Mutations in a nanobody against the regulator of ribonuclease activity B domain of Acinetobacter junii

The target site poses a mixed chemical problem. Acidic side chains cluster on its strands and on a neighboring loop, favoring positive charge in a binder, yet between them lie aromatic and aliphatic surfaces that need nonpolar cover. A helix and a glycine-rich loop complete the site. The target is the regulator of ribonuclease activity B domain-containing protein from Acinetobacter junii, and the binder is a nanobody. All structures and all gains, losses and ties described here were computed; none was measured.

Target sequence: MGGLPSNRAVVENLLHHGDRLEIARPVCHWLFFQNETDLAECVHKTQALGFEVVQIDQLDDEHMKFSLQISRIDHVDQYSIDRCTLELLELCKLYNAEYDGWETEVVID

Starting nanobody sequence: QVQLQESGGGLVQAGGSLRLSCAVSGIDVSNRRAYWYRQAPGKQRELVAIIRRSGSALYADSAKGRFTISRDNTKNTVYLQMDNLKPEDTAVYYCNASDLGISYWGQGTQVTVSS

Residues were numbered sequentially along each chain, not by an antibody scheme. In the starting model, binder R33 and R52 faced the target's acidic strand residues D100, E103 and E98. Binder Y35, I50 and L58 covered target W30 and F32, while binder L100 and I102 lay along the helix bearing N13, L14 and H17. Binder Y59, D61 and G101 paired with the target backbone to backbone. Each step below altered the best design so far and was compared with it.

The first step was D99L, in CDR3. With L99 installed, the binder was predicted to prove far inferior, so D99 stayed. The D99 backbone had hydrogen-bonded to target N13; the leucine variant could not be placed reliably. Because that bond came from the backbone, losing the acidic side chain does not obviously explain the result.

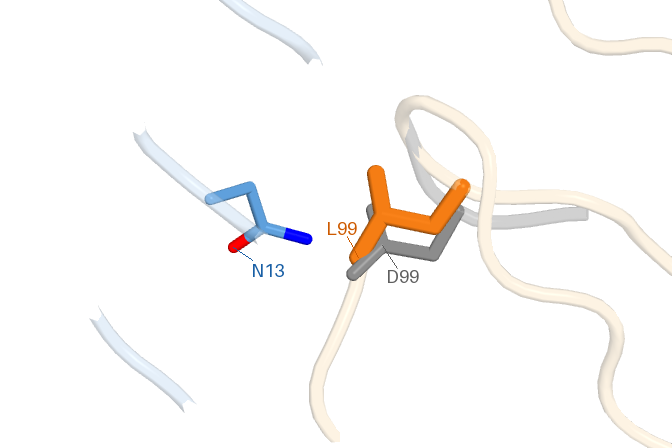
Close-up of D99L, with the old side chain in gray, the new one in orange and target residue N13 in blue. Only one of the repeated predictions is pictured each time, with dashes for its possible hydrogen bonds; the discussion ignores those that don't recur across predictions.

The next step was L100Y, also in CDR3. It merited a look, because it was predicted to leave binding about where it was; L100 was kept. Leucine had touched target P5 and N13, with a backbone hydrogen bond to N13. Tyrosine preserved all of this and reached A9 too. Both side chains offer nonpolar surface, which may be why they came out level.

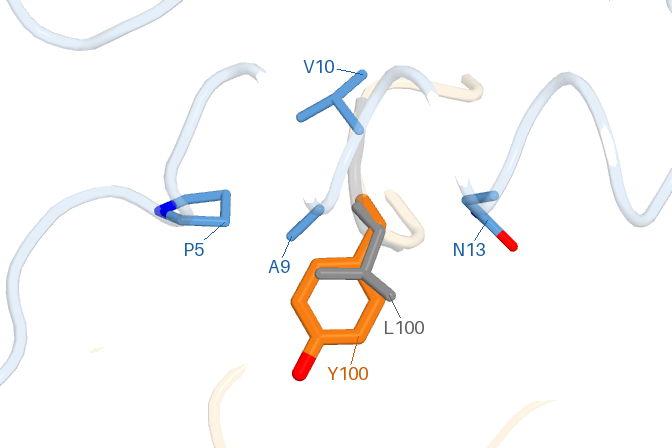
Close-up of L100Y, with target residues P5, A9, V10 and N13.

R33K/R52A/L100H changed one residue in each CDR. With these introduced, the predicted verdict for binding was severe impairment, and the mutations were dropped. R33 had bridged target D100 and E103, R52 had bridged E98, and L100 had covered P5 and N13. None of the replacements could be modelled dependably. A52 cannot carry the charge that paired with E98, a plausible contributor, but the three effects were not separated.

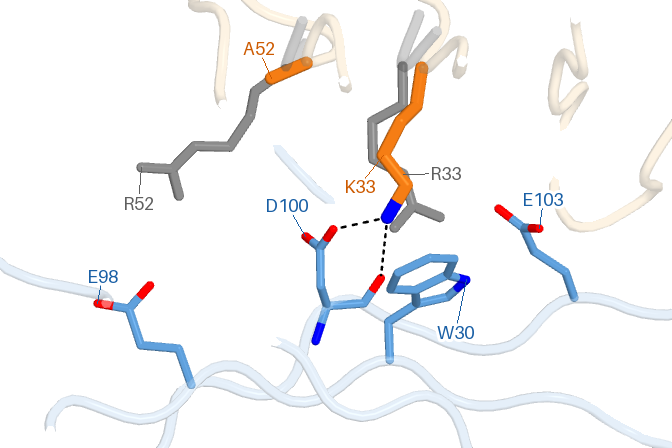
Close-up of R33K/R52A, with target residues W30, E98, D100 and E103.

R32K replaced one basic CDR1 residue with another. Its status was a predicted affinity improved over the best design so far, and K32 was carried forward. Neither side chain made a steady contact with the target, and the backbone hydrogen bond from binder D99 to target N13 disappeared from the model. The contacts therefore do not account for the gain.

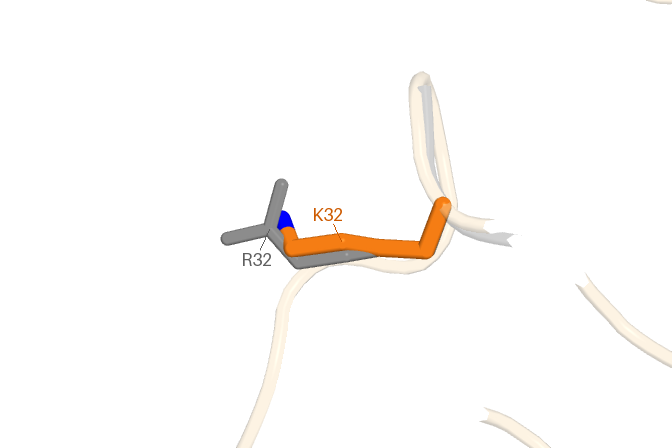
Close-up of R32K, with no target residue close enough to be drawn.

R33L/L58Y/G101K again combined changes in all three CDRs. The predicted outcome was a large loss of binding, so all three were rejected. R33 had held target D100 through charge and a hydrogen bond to its backbone, L58 had covered F32, L59 and D61, and G101 had paired with the backbone of T104. The new arrangement was not resolved with confidence. Leucine cannot replace arginine's charge beside D100, which may have contributed.

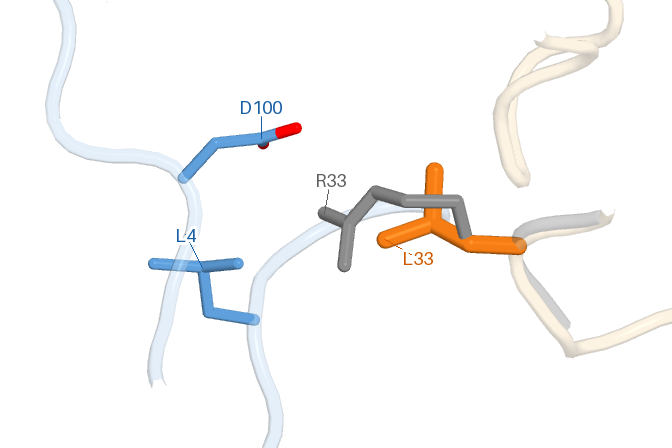
Close-up of R33L, laid onto the earlier design's pose, with target residues L4 and D100.

R33F/R52Y put aromatic residues at two basic positions. With both installed, the binder was predicted to prove far inferior, and the arginines remained. They had formed salt bridges to target D100 and E98 respectively. The variant's own contacts were uncertain, but removing two positive charges opposite two acids is a reasonable explanation for the pair's failure.

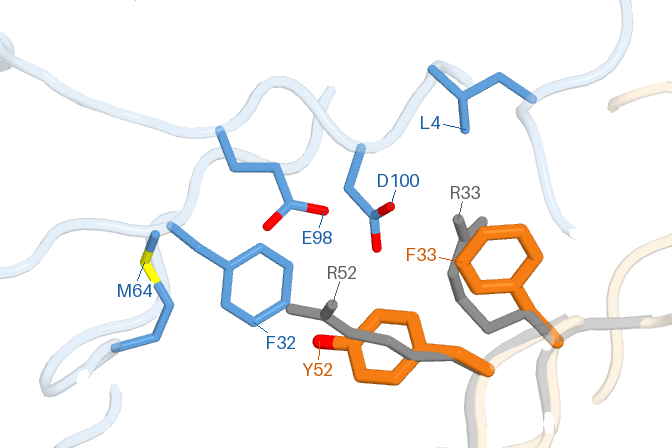
Close-up of R33F/R52Y, laid onto the earlier design's pose, with target residues L4, F32, M64, E98 and D100.

S56Y/S98R enlarged two serines, one in CDR2 and one in CDR3. The pair deserved attention, because it was predicted to improve binding greatly, and both mutations were carried forward. S56 had made no steady contact, whereas Y56 hydrogen-bonded to target D61. S98 had only touched E103; R98 added a salt bridge to it. Binder R52 also gained a bridge to D100. New polar and charged pairings with acidic residues probably helped, though the two mutations cannot be credited separately.

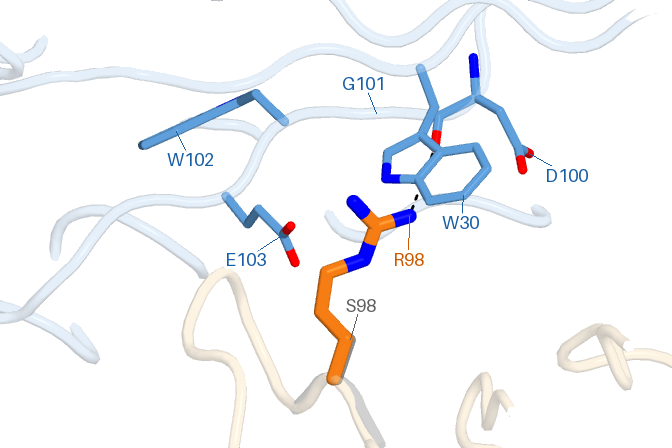
Close-up of S98R, with target residues W30, D100, G101, W102 and E103.

L100S returned to the CDR3 position facing the helix. If it was introduced, the verdict for binding was a predicted large impairment, and L100 was retained. Leucine's contact with target P5 and its backbone hydrogen bond to N13 were lost; serine touched V10 and N13 instead. Contacts from binder I50 to W30 and from L58 to M64 vanished too. Serine's small, polar side chain likely gave too little nonpolar cover here.

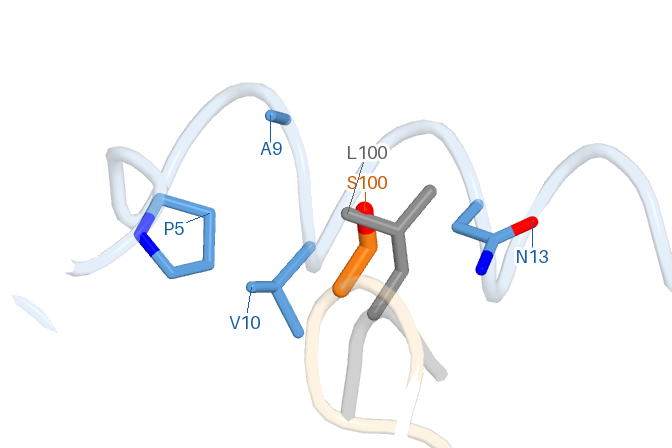
Close-up of L100S, with target residues P5, A9, V10 and N13.

Y35H/R52K/A57L altered one CDR1 and two CDR2 positions. Status: predicted affinity improved over the best design so far, with all three carried forward. H35 still lay against target W30, as Y35 had. K52 kept the salt bridges to E98 and D100 and also touched F32. L57 came only marginally near D61, where A57 had no steady contact. Lysine preserved the positive charge the acids appear to favor, but the gain belongs to the set.

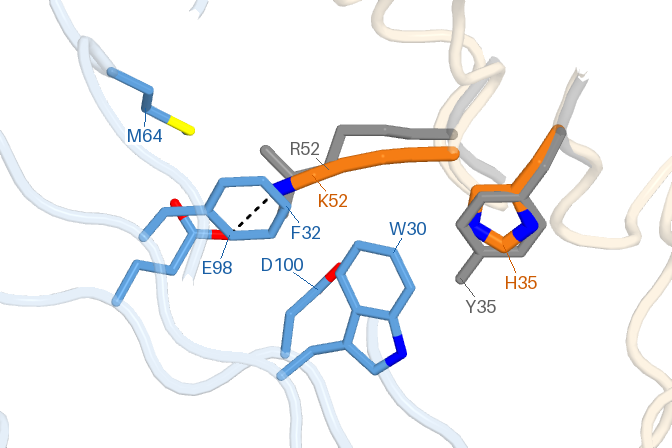
Close-up of Y35H/R52K, with target residues W30, F32, M64, E98 and D100.

L58P/Y59G/S103D changed two neighbors in CDR2 and one CDR3 residue. The outcome was a large predicted loss of binding, and none was kept. L58 had covered target F32, L59, D61 and M64; P58 touched D60 and D61 instead. G59 maintained the backbone pairing with D60. S103 had been only marginally close to E103, and D103 made no steady contact. Lost nonpolar cover at position 58 may have mattered, though the mutations were not isolated.

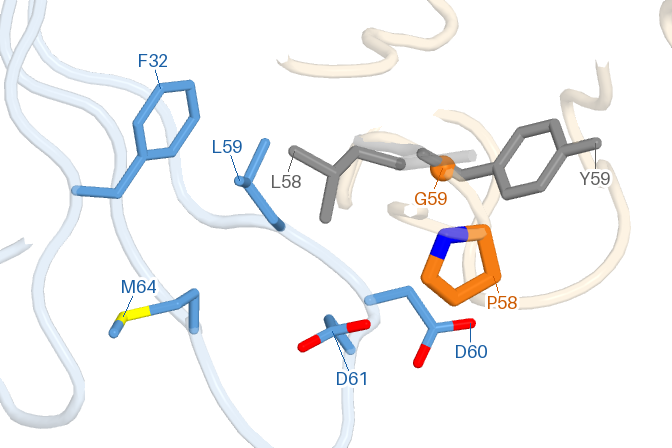
Close-up of L58P/Y59G, with target residues F32, L59, D60, D61 and M64.

R33H/L58K/R98F touched all three CDRs. With the trio installed, the binder was predicted to prove far inferior, and it was set aside. H33 was left with a marginal approach to target D100, where R33 had formed a salt bridge. K58 kept F32 and bridged D61 but lost L59 and M64. F98 still lay against E103 without R98's salt bridge. Weaker charge pairing with D100 and E103 is one likely factor among several.

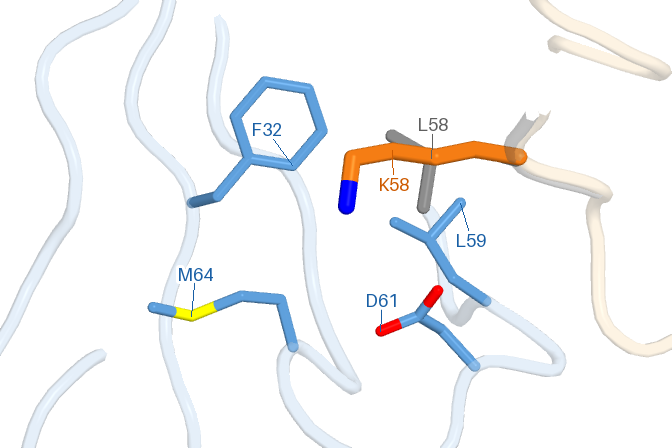
Close-up of L58K, with target residues F32, L59, D61 and M64.

R33N/Y56I/I102L was another three-part change. It was worth examining, because it was predicted to leave binding essentially unmoved, and the existing residues stayed. N33 hydrogen-bonded to target D100 but lost R33's salt bridge. I56 lost Y56's contacts with D61. L102 kept H17 and V106 while exchanging L14 for E105. Binder R98 gained a salt bridge to D100, which may have offset part of what was lost.

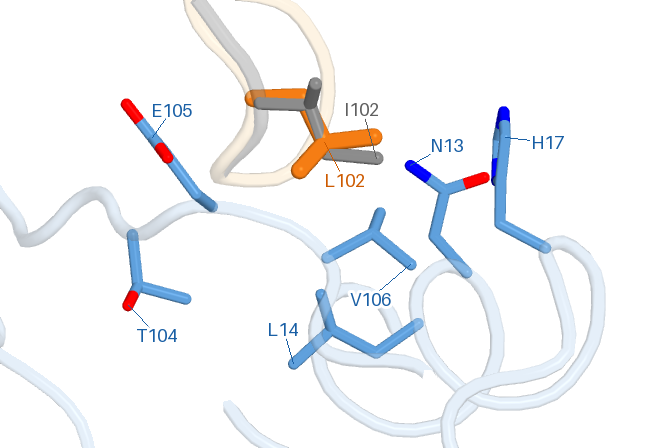
Close-up of I102L, with target residues N13, L14, H17, T104, E105 and V106.

L58H tested the CDR2 position alone. If it was introduced, the predicted verdict was impairment, plain rather than extreme, and L58 was kept. Histidine still reached target F32 and L59 but lost D61 and M64. The backbone hydrogen bond from binder L47 to D57 also went. Histidine is more polar than leucine, so it probably suits this largely nonpolar pocket less well.

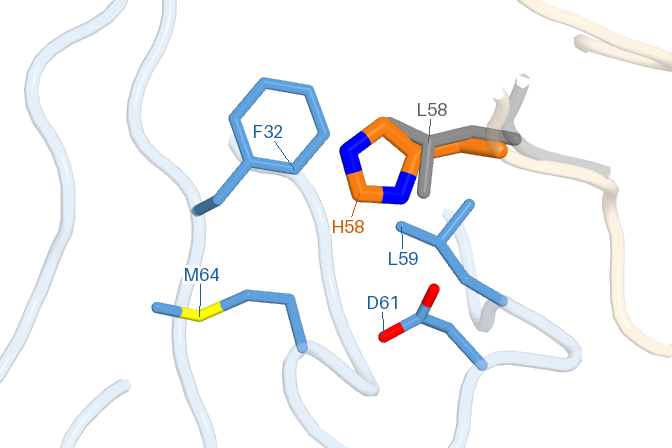
Close-up of L58H, with target residues F32, L59, D61 and M64.

K52Y/L58Y/I102T altered two CDR2 residues and one in CDR3. Status: predicted affinity greatly diminished versus the best design so far, with no mutation retained. K52 had bridged target E98 and D100, L58 had covered the F32–M64 surface, and I102 had lain against L14, H17 and V106. No dependable replacement contacts emerged. Loss of the lysine's charge may have contributed, but the mutations were not separated.

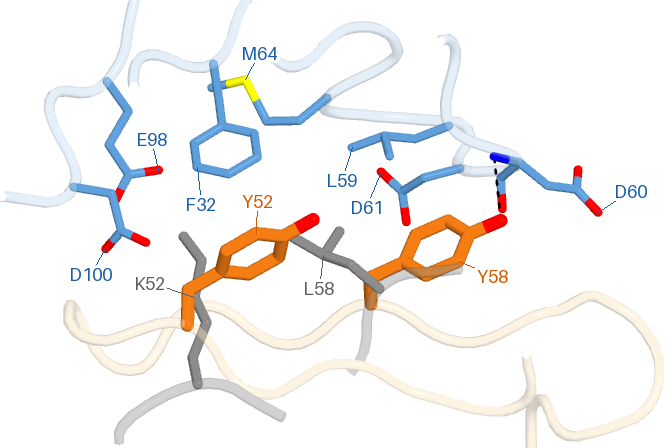
Close-up of K52Y/L58Y, with target residues F32, L59, D60, D61, M64, E98 and D100.

Y56S/Y104A shortened two tyrosines. The predicted outcome was a large loss of binding, so both tyrosines remained. S56 lost the hydrogen bond and contact with target D61, while A104 lost a marginal approach to H17. Contacts from binder I50 to W30 and K52 to F32 also disappeared. Removing two aromatic side chains may have cost useful surface, but the contacts do not show which change mattered more.

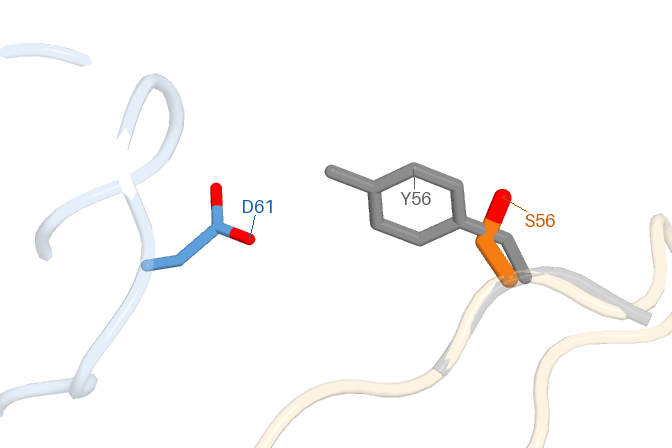
Close-up of Y56S, with target residue D61.

Y56K placed a basic residue at the same CDR2 position. With K56 installed, the binder was predicted to prove about equivalent, and Y56 was retained. Lysine came only marginally near target D61, without tyrosine's hydrogen bond, while binder L47 gained contact with W30. Positive charge close to an acid may have compensated for the lost tyrosine contacts.

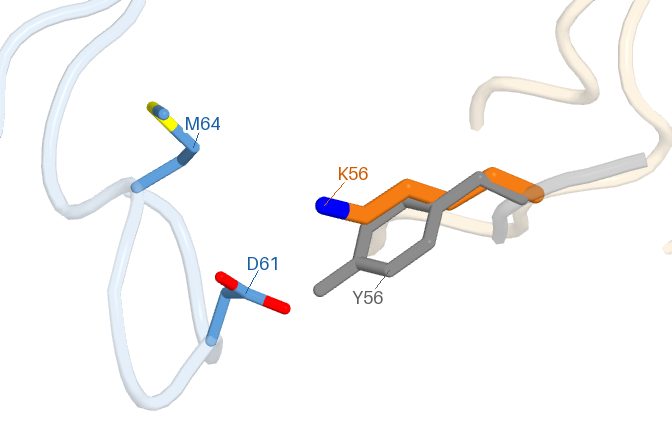
Close-up of Y56K, with target residues D61 and M64.

L100F/G101N changed adjacent CDR3 residues. The pair was of interest because it was predicted to impair binding, and L100 and G101 stayed. F100 touched target P5, A9 and N13 but lost the backbone hydrogen bond to N13. N101 touched V10 but lost G101's backbone pairing with T104. Losing two backbone hydrogen bonds plausibly outweighed the added contacts, though neither mutation was tested alone.

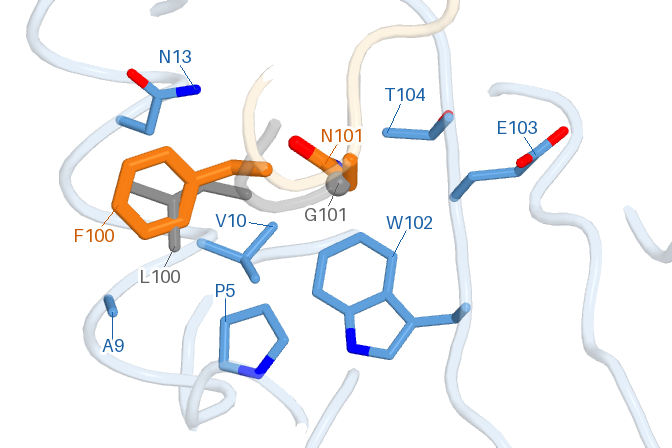
Close-up of L100F/G101N, with target residues P5, A9, V10, N13, W102, E103 and T104.

R98S restored serine in CDR3. When it was introduced, the predicted verdict for binding was no real change, and R98 was kept. Serine replaced the salt bridge to target E103 with a hydrogen bond. Binder R33 gained a bridge to E103 and R53 one to D100, while K52 lost its bridge to D100. Charge pairing supplied by the other basic residues may explain the tie.

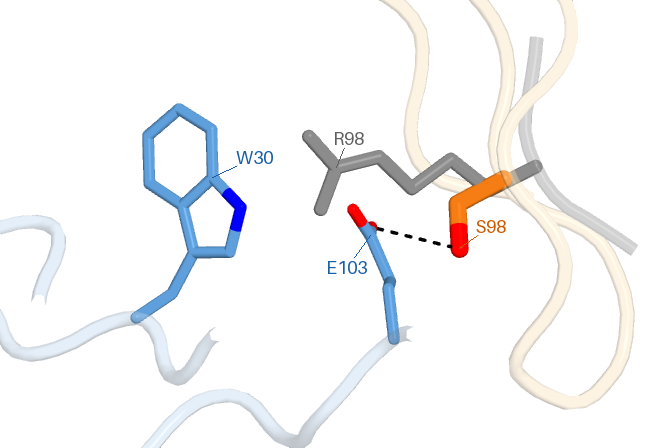
Close-up of R98S, with target residues W30 and E103.

R53D reversed the charge of a CDR2 residue. Status: predicted affinity improved over the best design so far, and D53 was carried forward. R53 had hydrogen-bonded to the backbone of target G3 and touched P5; D53 touched G3 and L4 but sat near D100, an acid of like charge. Binder Y37 gained a hydrogen bond to Q69, and L47 gained contact with W30. The contacts do not clearly explain why the gain outweighed the repulsion.

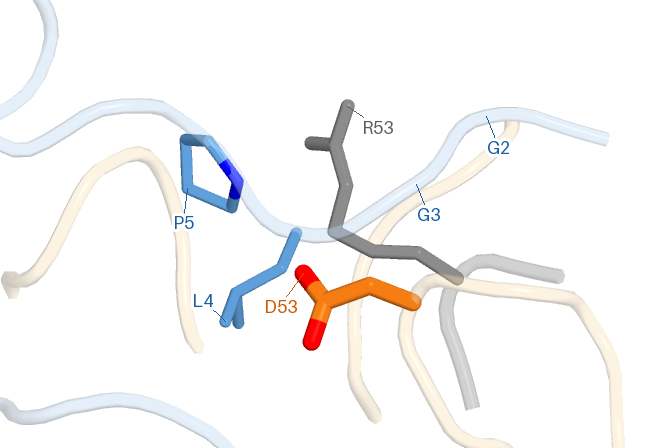
Close-up of R53D, with target residues G2, G3, L4 and P5.

The overall best was therefore the design carrying R32K/Y35H/R52K/R53D/S56Y/A57L/S98R. It was predicted to bind far better than the starting nanobody, with a confidently modelled interface.

Sequence of the best design: QVQLQESGGGLVQAGGSLRLSCAVSGIDVSNKRAHWYRQAPGKQRELVAIIKDSGYLLYADSAKGRFTISRDNTKNTVYLQMDNLKPEDTAVYYCNARDLGISYWGQGTQVTVSS

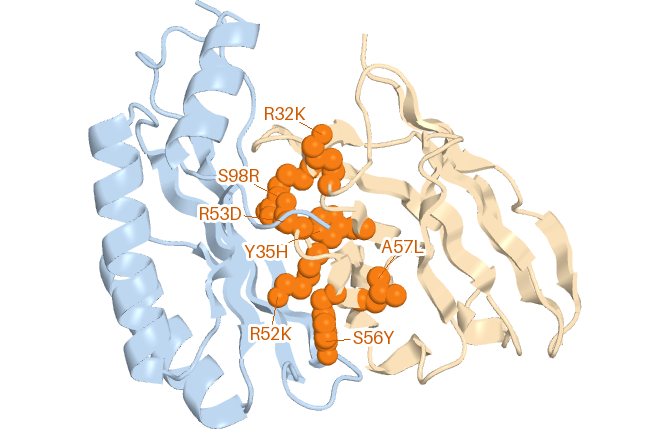
The whole final complex, with the target in pale blue, the binder in pale orange and the side chains that differ from the start as orange spheres.

The predictions favor a binder that meets this target's acids with positive charge and covers its nonpolar surface with aliphatic side chains. At position 52, arginine or lysine can bridge E98 and D100; alanine and tyrosine appeared only in combinations that fared far worse. R33 does similar work at D100. Its replacement by lysine, leucine, phenylalanine or histidine occurred in poor combinations, yet asparagine was tolerated in one, so arginine is favored rather than proven essential.

Position 58 favors leucine against F32, L59 and M64: histidine alone was worse, and proline, lysine and tyrosine appeared only in failing sets. Position 100 needs nonpolar surface near P5 and N13. Leucine and tyrosine were comparable, serine was far worse, and phenylalanine remains unresolved because it came with G101N. Glycine is the safer choice at 101, where its backbone pairs with T104. D99 should be kept, although its contacts do not explain why leucine failed. At 102, isoleucine suits the helix, and leucine was tolerated in combination.

Some positions allow more freedom. Position 98 accepted arginine or serine beside E103, and position 56 accepted tyrosine or lysine near D61, so the large gain from S56Y/S98R should not be assigned to either alone. Lysine at 32 and aspartate at 53 were each favored by themselves, but for reasons the contacts leave open. D53 is also a caution against reducing the site to a simple rule of more positive charge. The changes to avoid first are a small polar residue at 100, a polar replacement for L58, and the simultaneous removal of basic side chains facing E98 and D100.